Mutating a nanobody against a DUF6416 domain-containing protein

The surface that this nanobody covered on its target, a DUF6416 domain-containing protein, was made of two helical stretches and the loops beside them. It mixed charged side chains with small hydrophobic patches, and the binder met it with both CDR loops and framework.

Target sequence: MATTHMDDDDELWSNHDGGSGHDEPPPWQPGDRGRALTYWDTLDDTGRRVHGYLFADPGRRISGSEIVAELDLDPSGTKNAAKVMSGSLNRAGAAGAAAGRCYPYRWWKTPDGTVYAVKYEMAEIFSVALSL

Starting nanobody: QVKLEESGGGLVQAGGSLRLSCAASGSVSRINVVGWFRQAPGKEREFVADITVVTGRIYYADSVKGRFTIYRDNYKNTVYLQMNSLKPEDTAVYYCNAFVSSERAEYWGQGTQVTVSS

The predicted pose of the binder on its target:
């Protein structure tokens, strides 16, 4: 099936697999540009590359396998993509805590692996904050 | 550097309307986003609305959608917040905010009080 991009009001956003037991941090708001800088600055280089990949194509649920391959995060080709993604995003929790916000991305487990996405609004907050 | 000056606050009965103004001066051509936040006593400052200067894109907080309208007068470097159907819950100090991406900086006005009586 060829549907590839969710609008920000798509019902799939409420049905993600991450953060179900951790709903304490407030969600991002359009005015959070200062918080976006704090979040970004708390990430490491690999985390920034993964986030940048997601922000470049908002609304699309992107497989961990695609991200790992396109960003060459596992040059040996021998590792589990979900584990590589978890390691690549290992600073996101600290970055969220520093910014006082939840994760700017969501994920879903599918039979073919975990997929990740960001909303259009989220991509815009970071694009304005980072001058891109 | 950017300076922001708010005006238009005051006391109004529930159901009434007010229009806030935010006049920007200084390096205004560098402003990427301008908008409004508000802070009620004992609460955190919260987003109300903003407008992206280049694209004209507007966002509203859910609590004000359909009641508040943000718009910009490019000639005057002024952003307005038309507030209709005001509720006591809208009582707050309203702050104008501008974001300048090239500076990685936010600018804030000193705030204007809006008080909505029941």
């Amino acid at each position: 099936m060829a549907t590839t991009h969710m609008d920000d009001d798509d019902e799939l956003w409420s049905n993600h697999d991450g953060g179900s037991g951790h709903d304490e941090p407030p969600p991002w708001q359009p005015g959070d540009r200062g918080r976006a800088l704090t979040y970004w600055d708390t990430l490491d280089d690999t985390g920034r590359r993964v986030h940048g990949y997601l922000f470049a194509d908002p609304g699309r649920r992107i497989s961990g396998s695609e991200i790992v391959a396109e960003l060459d995060l596992d040059p040996s080709g021998t590792k589990n993509a979900a584990k590589v993604m978890s390691g690549s995003l290992n600073r996101a929790g600290a970055a969220g805590a520093a910014a006082g916000r939840c994760y700017p991305y969501r994920w879903w487990k599918t039979p073919d692996g975990t997929v990740y996405a960001v909303k259009y609004e989220m991509a815009e907050i970071f694009s304005v904050a980072l001058s891109l | 550097q950017v300076k922001l000056e708010e005006s238009g606050g005051g006391l109004v009965q529930a159901g009434g309307s007010l229009r806030l103004s935010c006049a920007a001066s200084g390096s205004v051509s560098r402003i990427n986003v301008v908008g409004w936040f508000r802070q009620a006593p004992g609460k955190e400052r919260e987003f109300v609305a903003d407008i992206t200067v280049v694209t004209g894109r507007i966002y509203y907080a859910d609590s004000v959608k359909g009641r508040f309208t943000i718009y910009r007068d490019n000639y005057k470097n002024t952003v307005y917040l038309q507030m209709n159907s005001l509720k006591p819950e809208d009582t707050a100090v309203y702050y104008c905010n501008a974001f300048v991406s090239s500076e990685r900086a936010e600018y804030w006005g000193q705030g204007t009080q809006v008080t909505v009586s029941s």

Numbering runs sequentially along each chain and follows no antibody scheme. One part of the target site ran from Q29 to D41, the other from E121 to S131. All structures and effects on binding here are a prediction model's presumably reasonable guesses, and none was measured. Each mutant was made from the running best, initially the starting nanobody.

The first mutant combined D50H, F99L and R104Y. Binder D50, in CDR2, had formed a salt bridge with target R33. In CDR3, F99 had rested against target R33, L37, V128 and A129, while R104 had touched target L37 and paired with D41. With these mutations, the binder likely ranked far below the running best. It could not be placed reliably on the target. Losing two charge pairs and an aromatic ring could explain that, though their effects could not be separated.

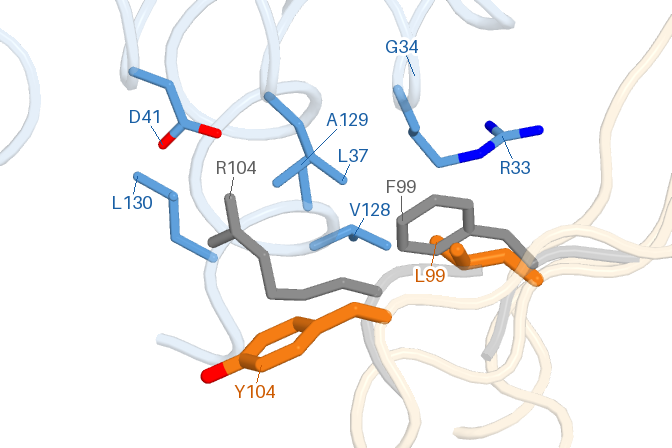
F99L and R104Y overlaid on the earlier pose near target R33, L37, D41 and V128, with old side chains gray, new ones orange and target residues blue. Here and below, any dashes link polar atoms that lie close in one sampled model; the text counts only contacts that most of the models share.

F99K changed only the ring lying against target R33, L37, V128 and A129. With it in place, predicted binding was far weaker than for the running best. No dependable pose emerged, plausibly because lysine brought a positive charge to a hydrophobic patch beside an arginine.

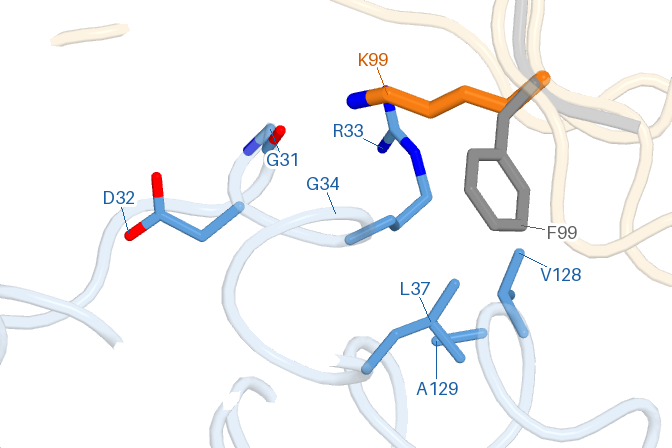
F99K overlaid on the earlier pose, near target R33, L37, V128 and A129.

F99Y added a hydroxyl to that same ring. When this mutation was made, predicted binding stayed put, and the starting design was kept. The tyrosine lay against target R33, V128 and A129 and hydrogen-bonded to the A129 backbone. However, it no longer leaned on target L37, and binder R104 lost its salt bridge to target D41, so gains and losses may have cancelled.

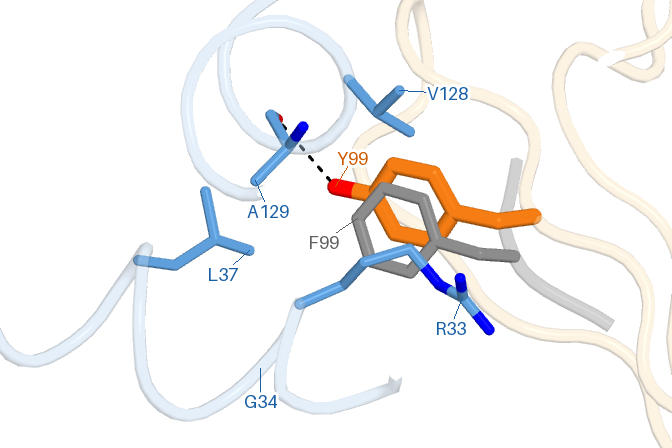
F99Y beside target R33, L37, V128 and A129.

T52I replaced a CDR2 threonine that had hydrogen-bonded to target E124. With T52I, the binder likely ranked above the running best, and the mutation was carried forward. Isoleucine settled against target E124 and V128, while binder V33 and F99 eased away from target V128, and binder S101 from target S131. The larger nonpolar surface at position 52 apparently outweighed both these losses and the hydrogen bond.

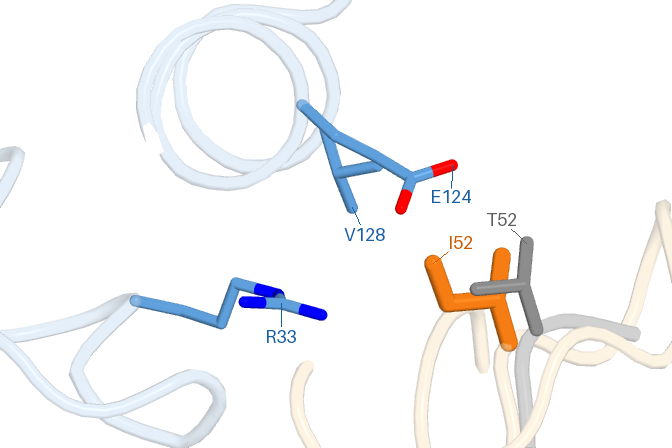
T52I beside target R33, E124 and V128.

D50T exchanged the CDR2 aspartate paired with target R33 for a neutral residue of similar size. With threonine in place, modelled binding was far weaker than for the running best. The model found no convincing arrangement of the complex. Because this mutation stood alone, it suggested that the negative charge facing target R33 was an anchor of the interface.

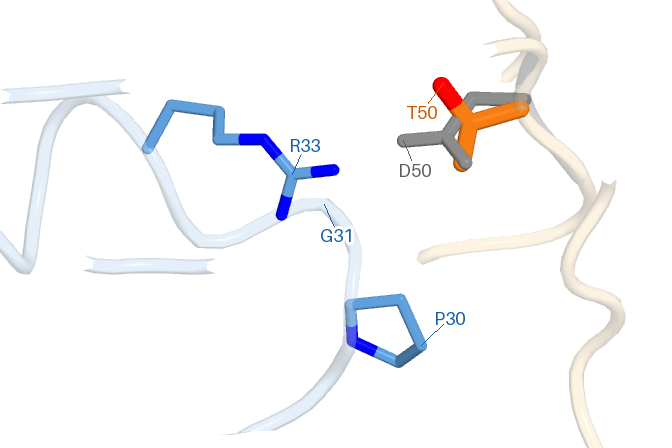
D50T overlaid on the earlier pose, near target P30, G31 and R33.

F99S put a small polar residue in place of the CDR3 ring, which now contacted target R33, L37 and A129. On making it, predicted binding dropped sharply. The binder's position became uncertain, probably because serine could not fill the space that phenylalanine and tyrosine had both occupied.

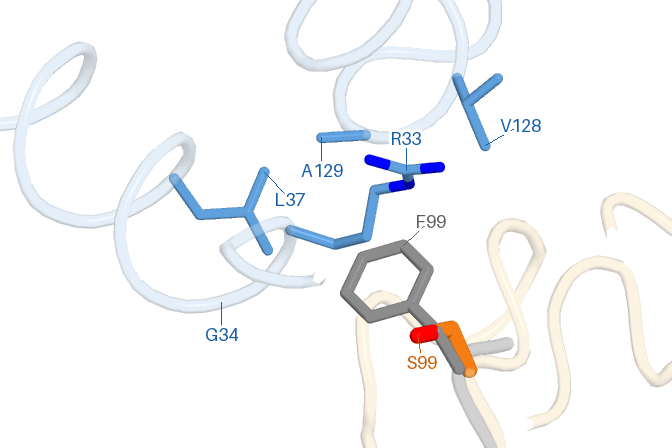
F99S overlaid on the earlier pose, near target R33, L37, V128 and A129.

I52V, R57K and Y59F came together in CDR2. I52 had touched target E124 and V128, R57 had formed a salt bridge with E124, and Y59 had covered target P30, E121 and E124 while hydrogen-bonding to E124. This mutant likely ranked below the running best. K57 kept the salt bridge, but V52 only grazed the target, and F59 lost both the hydrogen bond and the contact with target E121. Each change was conservative, yet together they seemed to loosen the fit around the target glutamate.

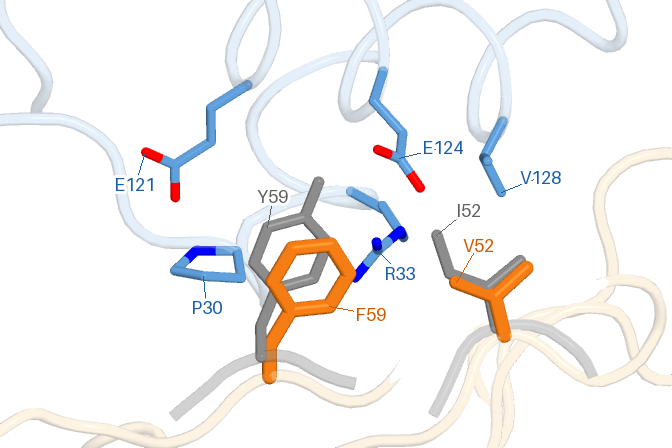
Y59F and I52V beside target P30, E121, E124 and V128.

V33D placed an acid in CDR1, where the binder's valine had only brushed target R33 and V128. With it in place, predicted binding was weaker than for the running best. The aspartate did form a salt bridge with target R33, and binder F99 regained target V128, while binder S101 traded its hydrogen bond to the V128 backbone for one to target S131. Perhaps stripping water from another carboxylate cost more than it returned, since the arginine already had binder D50 as a partner.

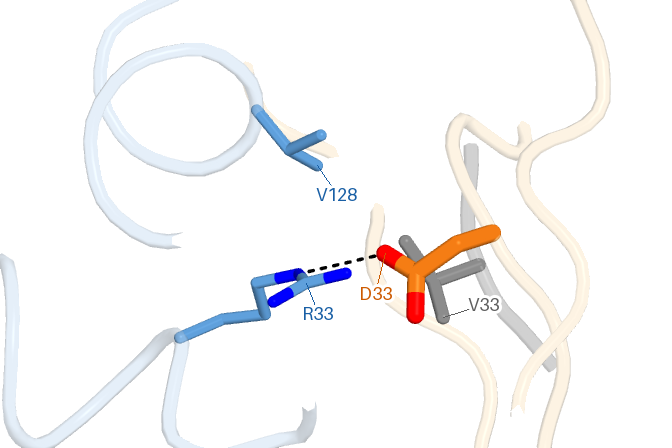
Binder V33D beside target R33 and V128.

The next mutant carried V33F in CDR1 with S101W and E106N in CDR3. V33 had lightly touched target R33 and V128, S101 had hydrogen-bonded to the V128 backbone, and E106 had skimmed target G31 and G34. With these changes, computed binding fell steeply. There was no trustworthy pose to inspect. Crowding by two bulky rings was a reasonable suspicion, but no single mutation could be blamed.

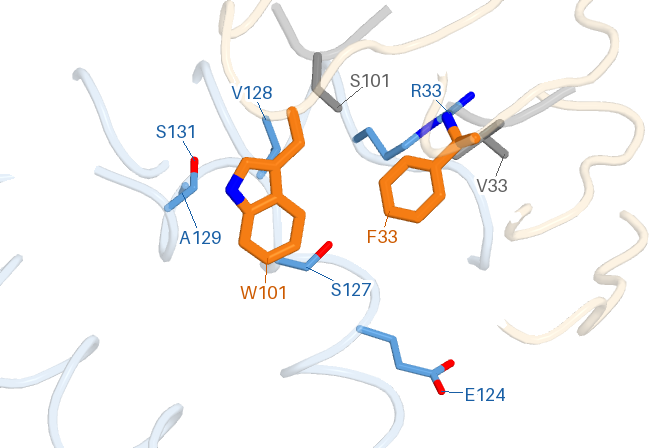
S101W and V33F near target R33, V128, A129 and S131.

V33A shortened the CDR1 valine at the fringe of target R33 and V128. With alanine there, the binder likely ranked above the running best, so V33A joined T52I. A33 sat against target R33, and binder F99 recovered its contact with target V128. Aspartate had restored that contact too, so the advantage may have come from letting the surfaces close without burying another charge.

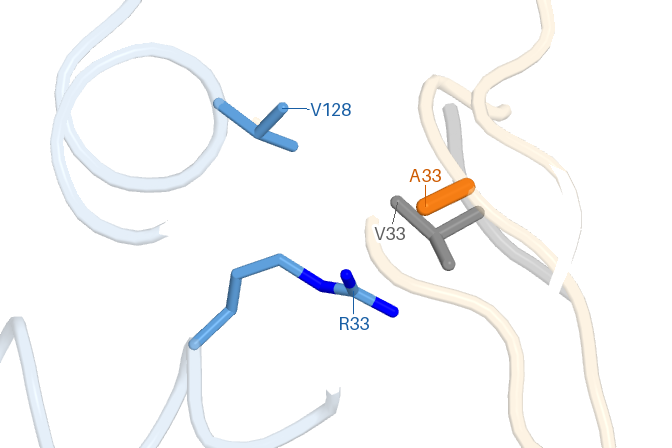
Binder V33A beside target R33 and V128.

S101A removed the hydroxyl from a CDR3 serine that had bonded to the backbone of target V128 and rested on S131. With it in place, expected binding was about the same as for the running best, and serine was retained. Alanine kept the contact with target S131 but lost the hydrogen bond, which evidently contributed little, perhaps because water could replace it.

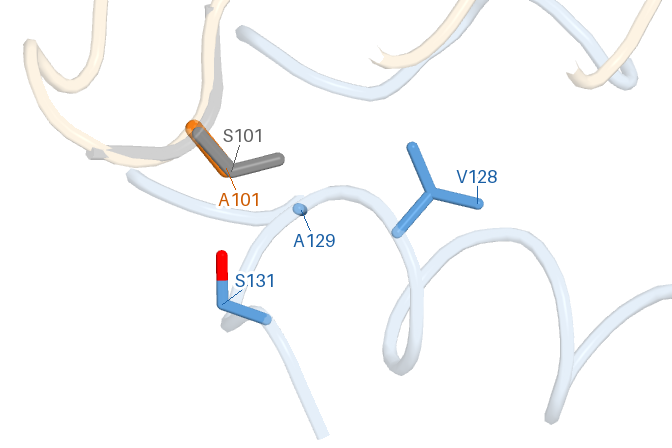
S101A beside target V128, A129 and S131.

V34I, T55V and A105R changed one residue in each CDR. Binder V34 and A105 had made no consistent contact with the target, and T55 had just reached target E124. When these mutations were made, predicted binding went up, and all three were carried forward. I34 and R105 still lacked a regular partner on the target, and V55 remained at the edge of target E124. The contacts did not explain the gain.

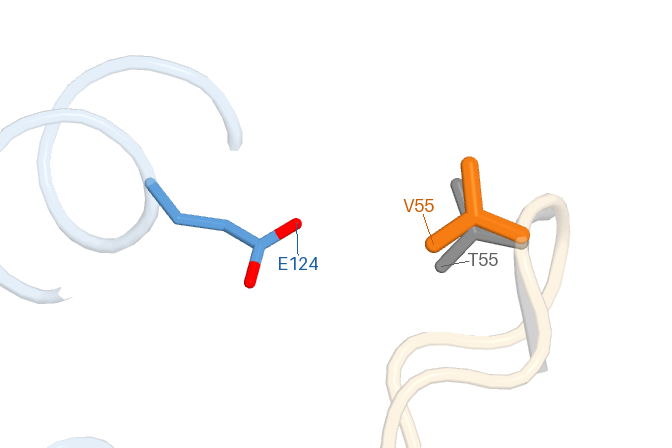
T55V beside target E124.

F99L, R104L and E106Y all lay in CDR3. F99 had covered target R33, L37, V128 and A129, R104 had touched target L37 and paired with D41, and E106 had by now settled against target G34. This mutant likely ranked far below the running best. No reliable complex was obtained. That fitted a need for an aromatic ring at position 99, although the lost charge pair or the new tyrosine could also have mattered.

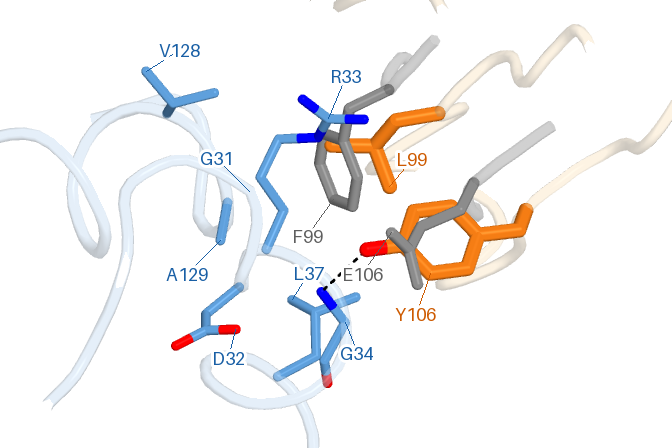
F99L and E106Y overlaid on the earlier pose, near target R33, G34, L37 and V128.

V53I and V54A, at CDR2 positions with no lasting target contact, were combined with S101A, at the serine bonded to the backbone of target V128. With all three in place, modelled binding was about the same as for the running best, and none was kept. I53 and A54 did not engage the target, and A101 only grazed target V128, A129 and S131. These positions seemed tolerant of modest changes.

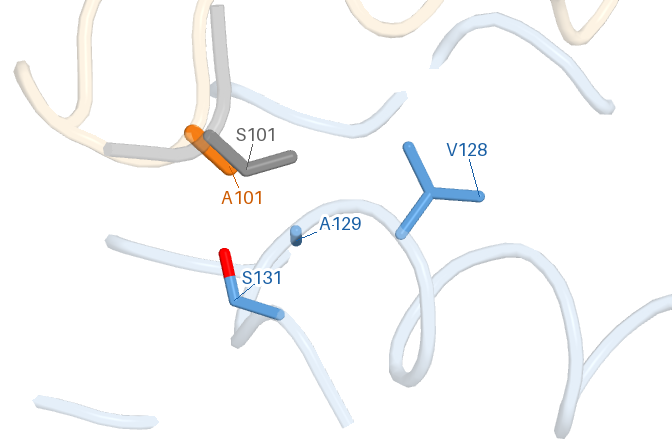
S101A in the triple mutant, beside target V128, A129 and S131.

D50Y in CDR2 came with S102G and R104K in CDR3. D50 had paired with target R33, S102 had brushed target S131, and R104 had engaged target L37 and D41. On making these mutations, predicted binding went far down. The model could not settle on a pose. Given the result for D50T, losing the aspartate was probably enough, so little could be learned about the other two changes.

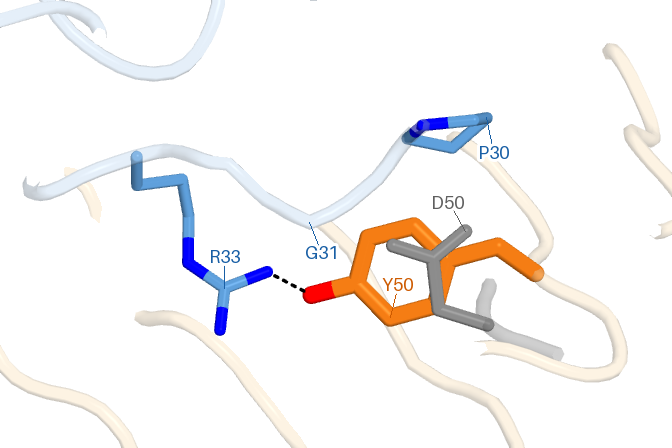
D50Y overlaid on the earlier pose, near target P30, G31 and R33.

S101A was then made alone in the current running best, where the serine still bonded to the backbone of target V128. The mutant likely ranked alongside the running best and was not adopted. Alanine made glancing contact with target V128, A129 and S131, and binder E106 eased off target G34. Neither that contact nor the hydrogen bond appeared essential.

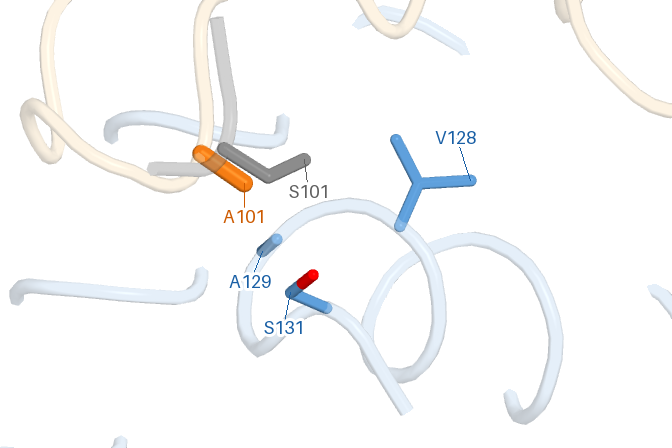
S101A alone, beside target V128, A129 and S131.

I52V, R57H and Y59F altered the CDR2 residues around target E124, which they had held by nonpolar contact, a salt bridge and a hydrogen bond, respectively. With these in place, predicted binding was weaker than for the running best. H57 offered a hydrogen bond instead of the salt bridge, V52 made only faint contacts, and F59 lost its hydrogen bond and its contact with target E121. Both mutants containing I52V and Y59F had declined, which cast suspicion on that pair without isolating either.

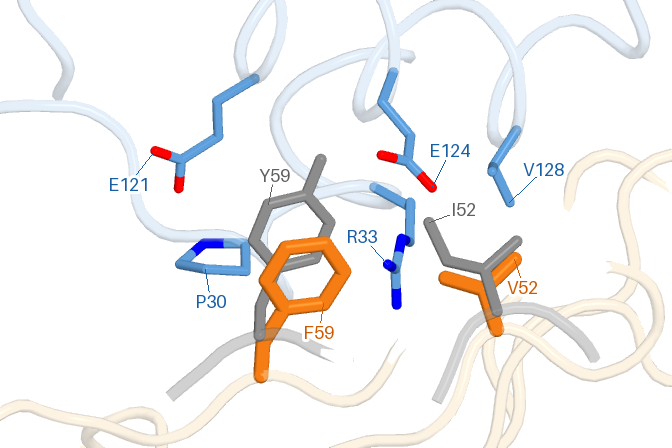
Y59F and I52V near target P30, R33, E121, E124 and V128.

The best design overall carried V33A, V34I, T52I, T55V and A105R. It was predicted to bind far better than the starting nanobody, with a confidently modelled interface.

Final nanobody: QVKLEESGGGLVQAGGSLRLSCAASGSVSRINAIGWFRQAPGKEREFVADIIVVVGRIYYADSVKGRFTIYRDNYKNTVYLQMNSLKPEDTAVYYCNAFVSSERREYWGQGTQVTVSS

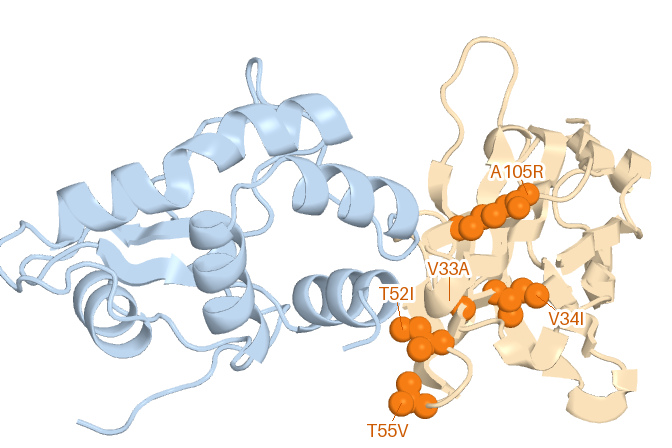
The whole final complex, with the target pale blue, the binder pale orange and side chains that differ from the start as orange spheres.

On this target, the predictions favored a binder with an aspartate at position 50 facing target R33, and an aromatic ring at 99, either phenylalanine or tyrosine, over the neighboring hydrophobic patch. They preferred isoleucine to threonine at 52, against target E124 and V128, and a small neutral alanine at 33. Binder R57 and Y59 completed the contacts around target E124, and binder R104 reached target L37 and D41, though these three were only changed in combinations. Framework F37 and F47 of the binder covered the target loop from Q29 to G31 and were never tested.

The predictions argued against removing the acid at binder position 50, putting a small or charged residue at 99, adding an acid at 33, or trimming the CDR2 side chains around target E124 together. Serine and alanine served about equally at 101, while I34, V55 and R105 were favored as a group, for reasons the contacts left open.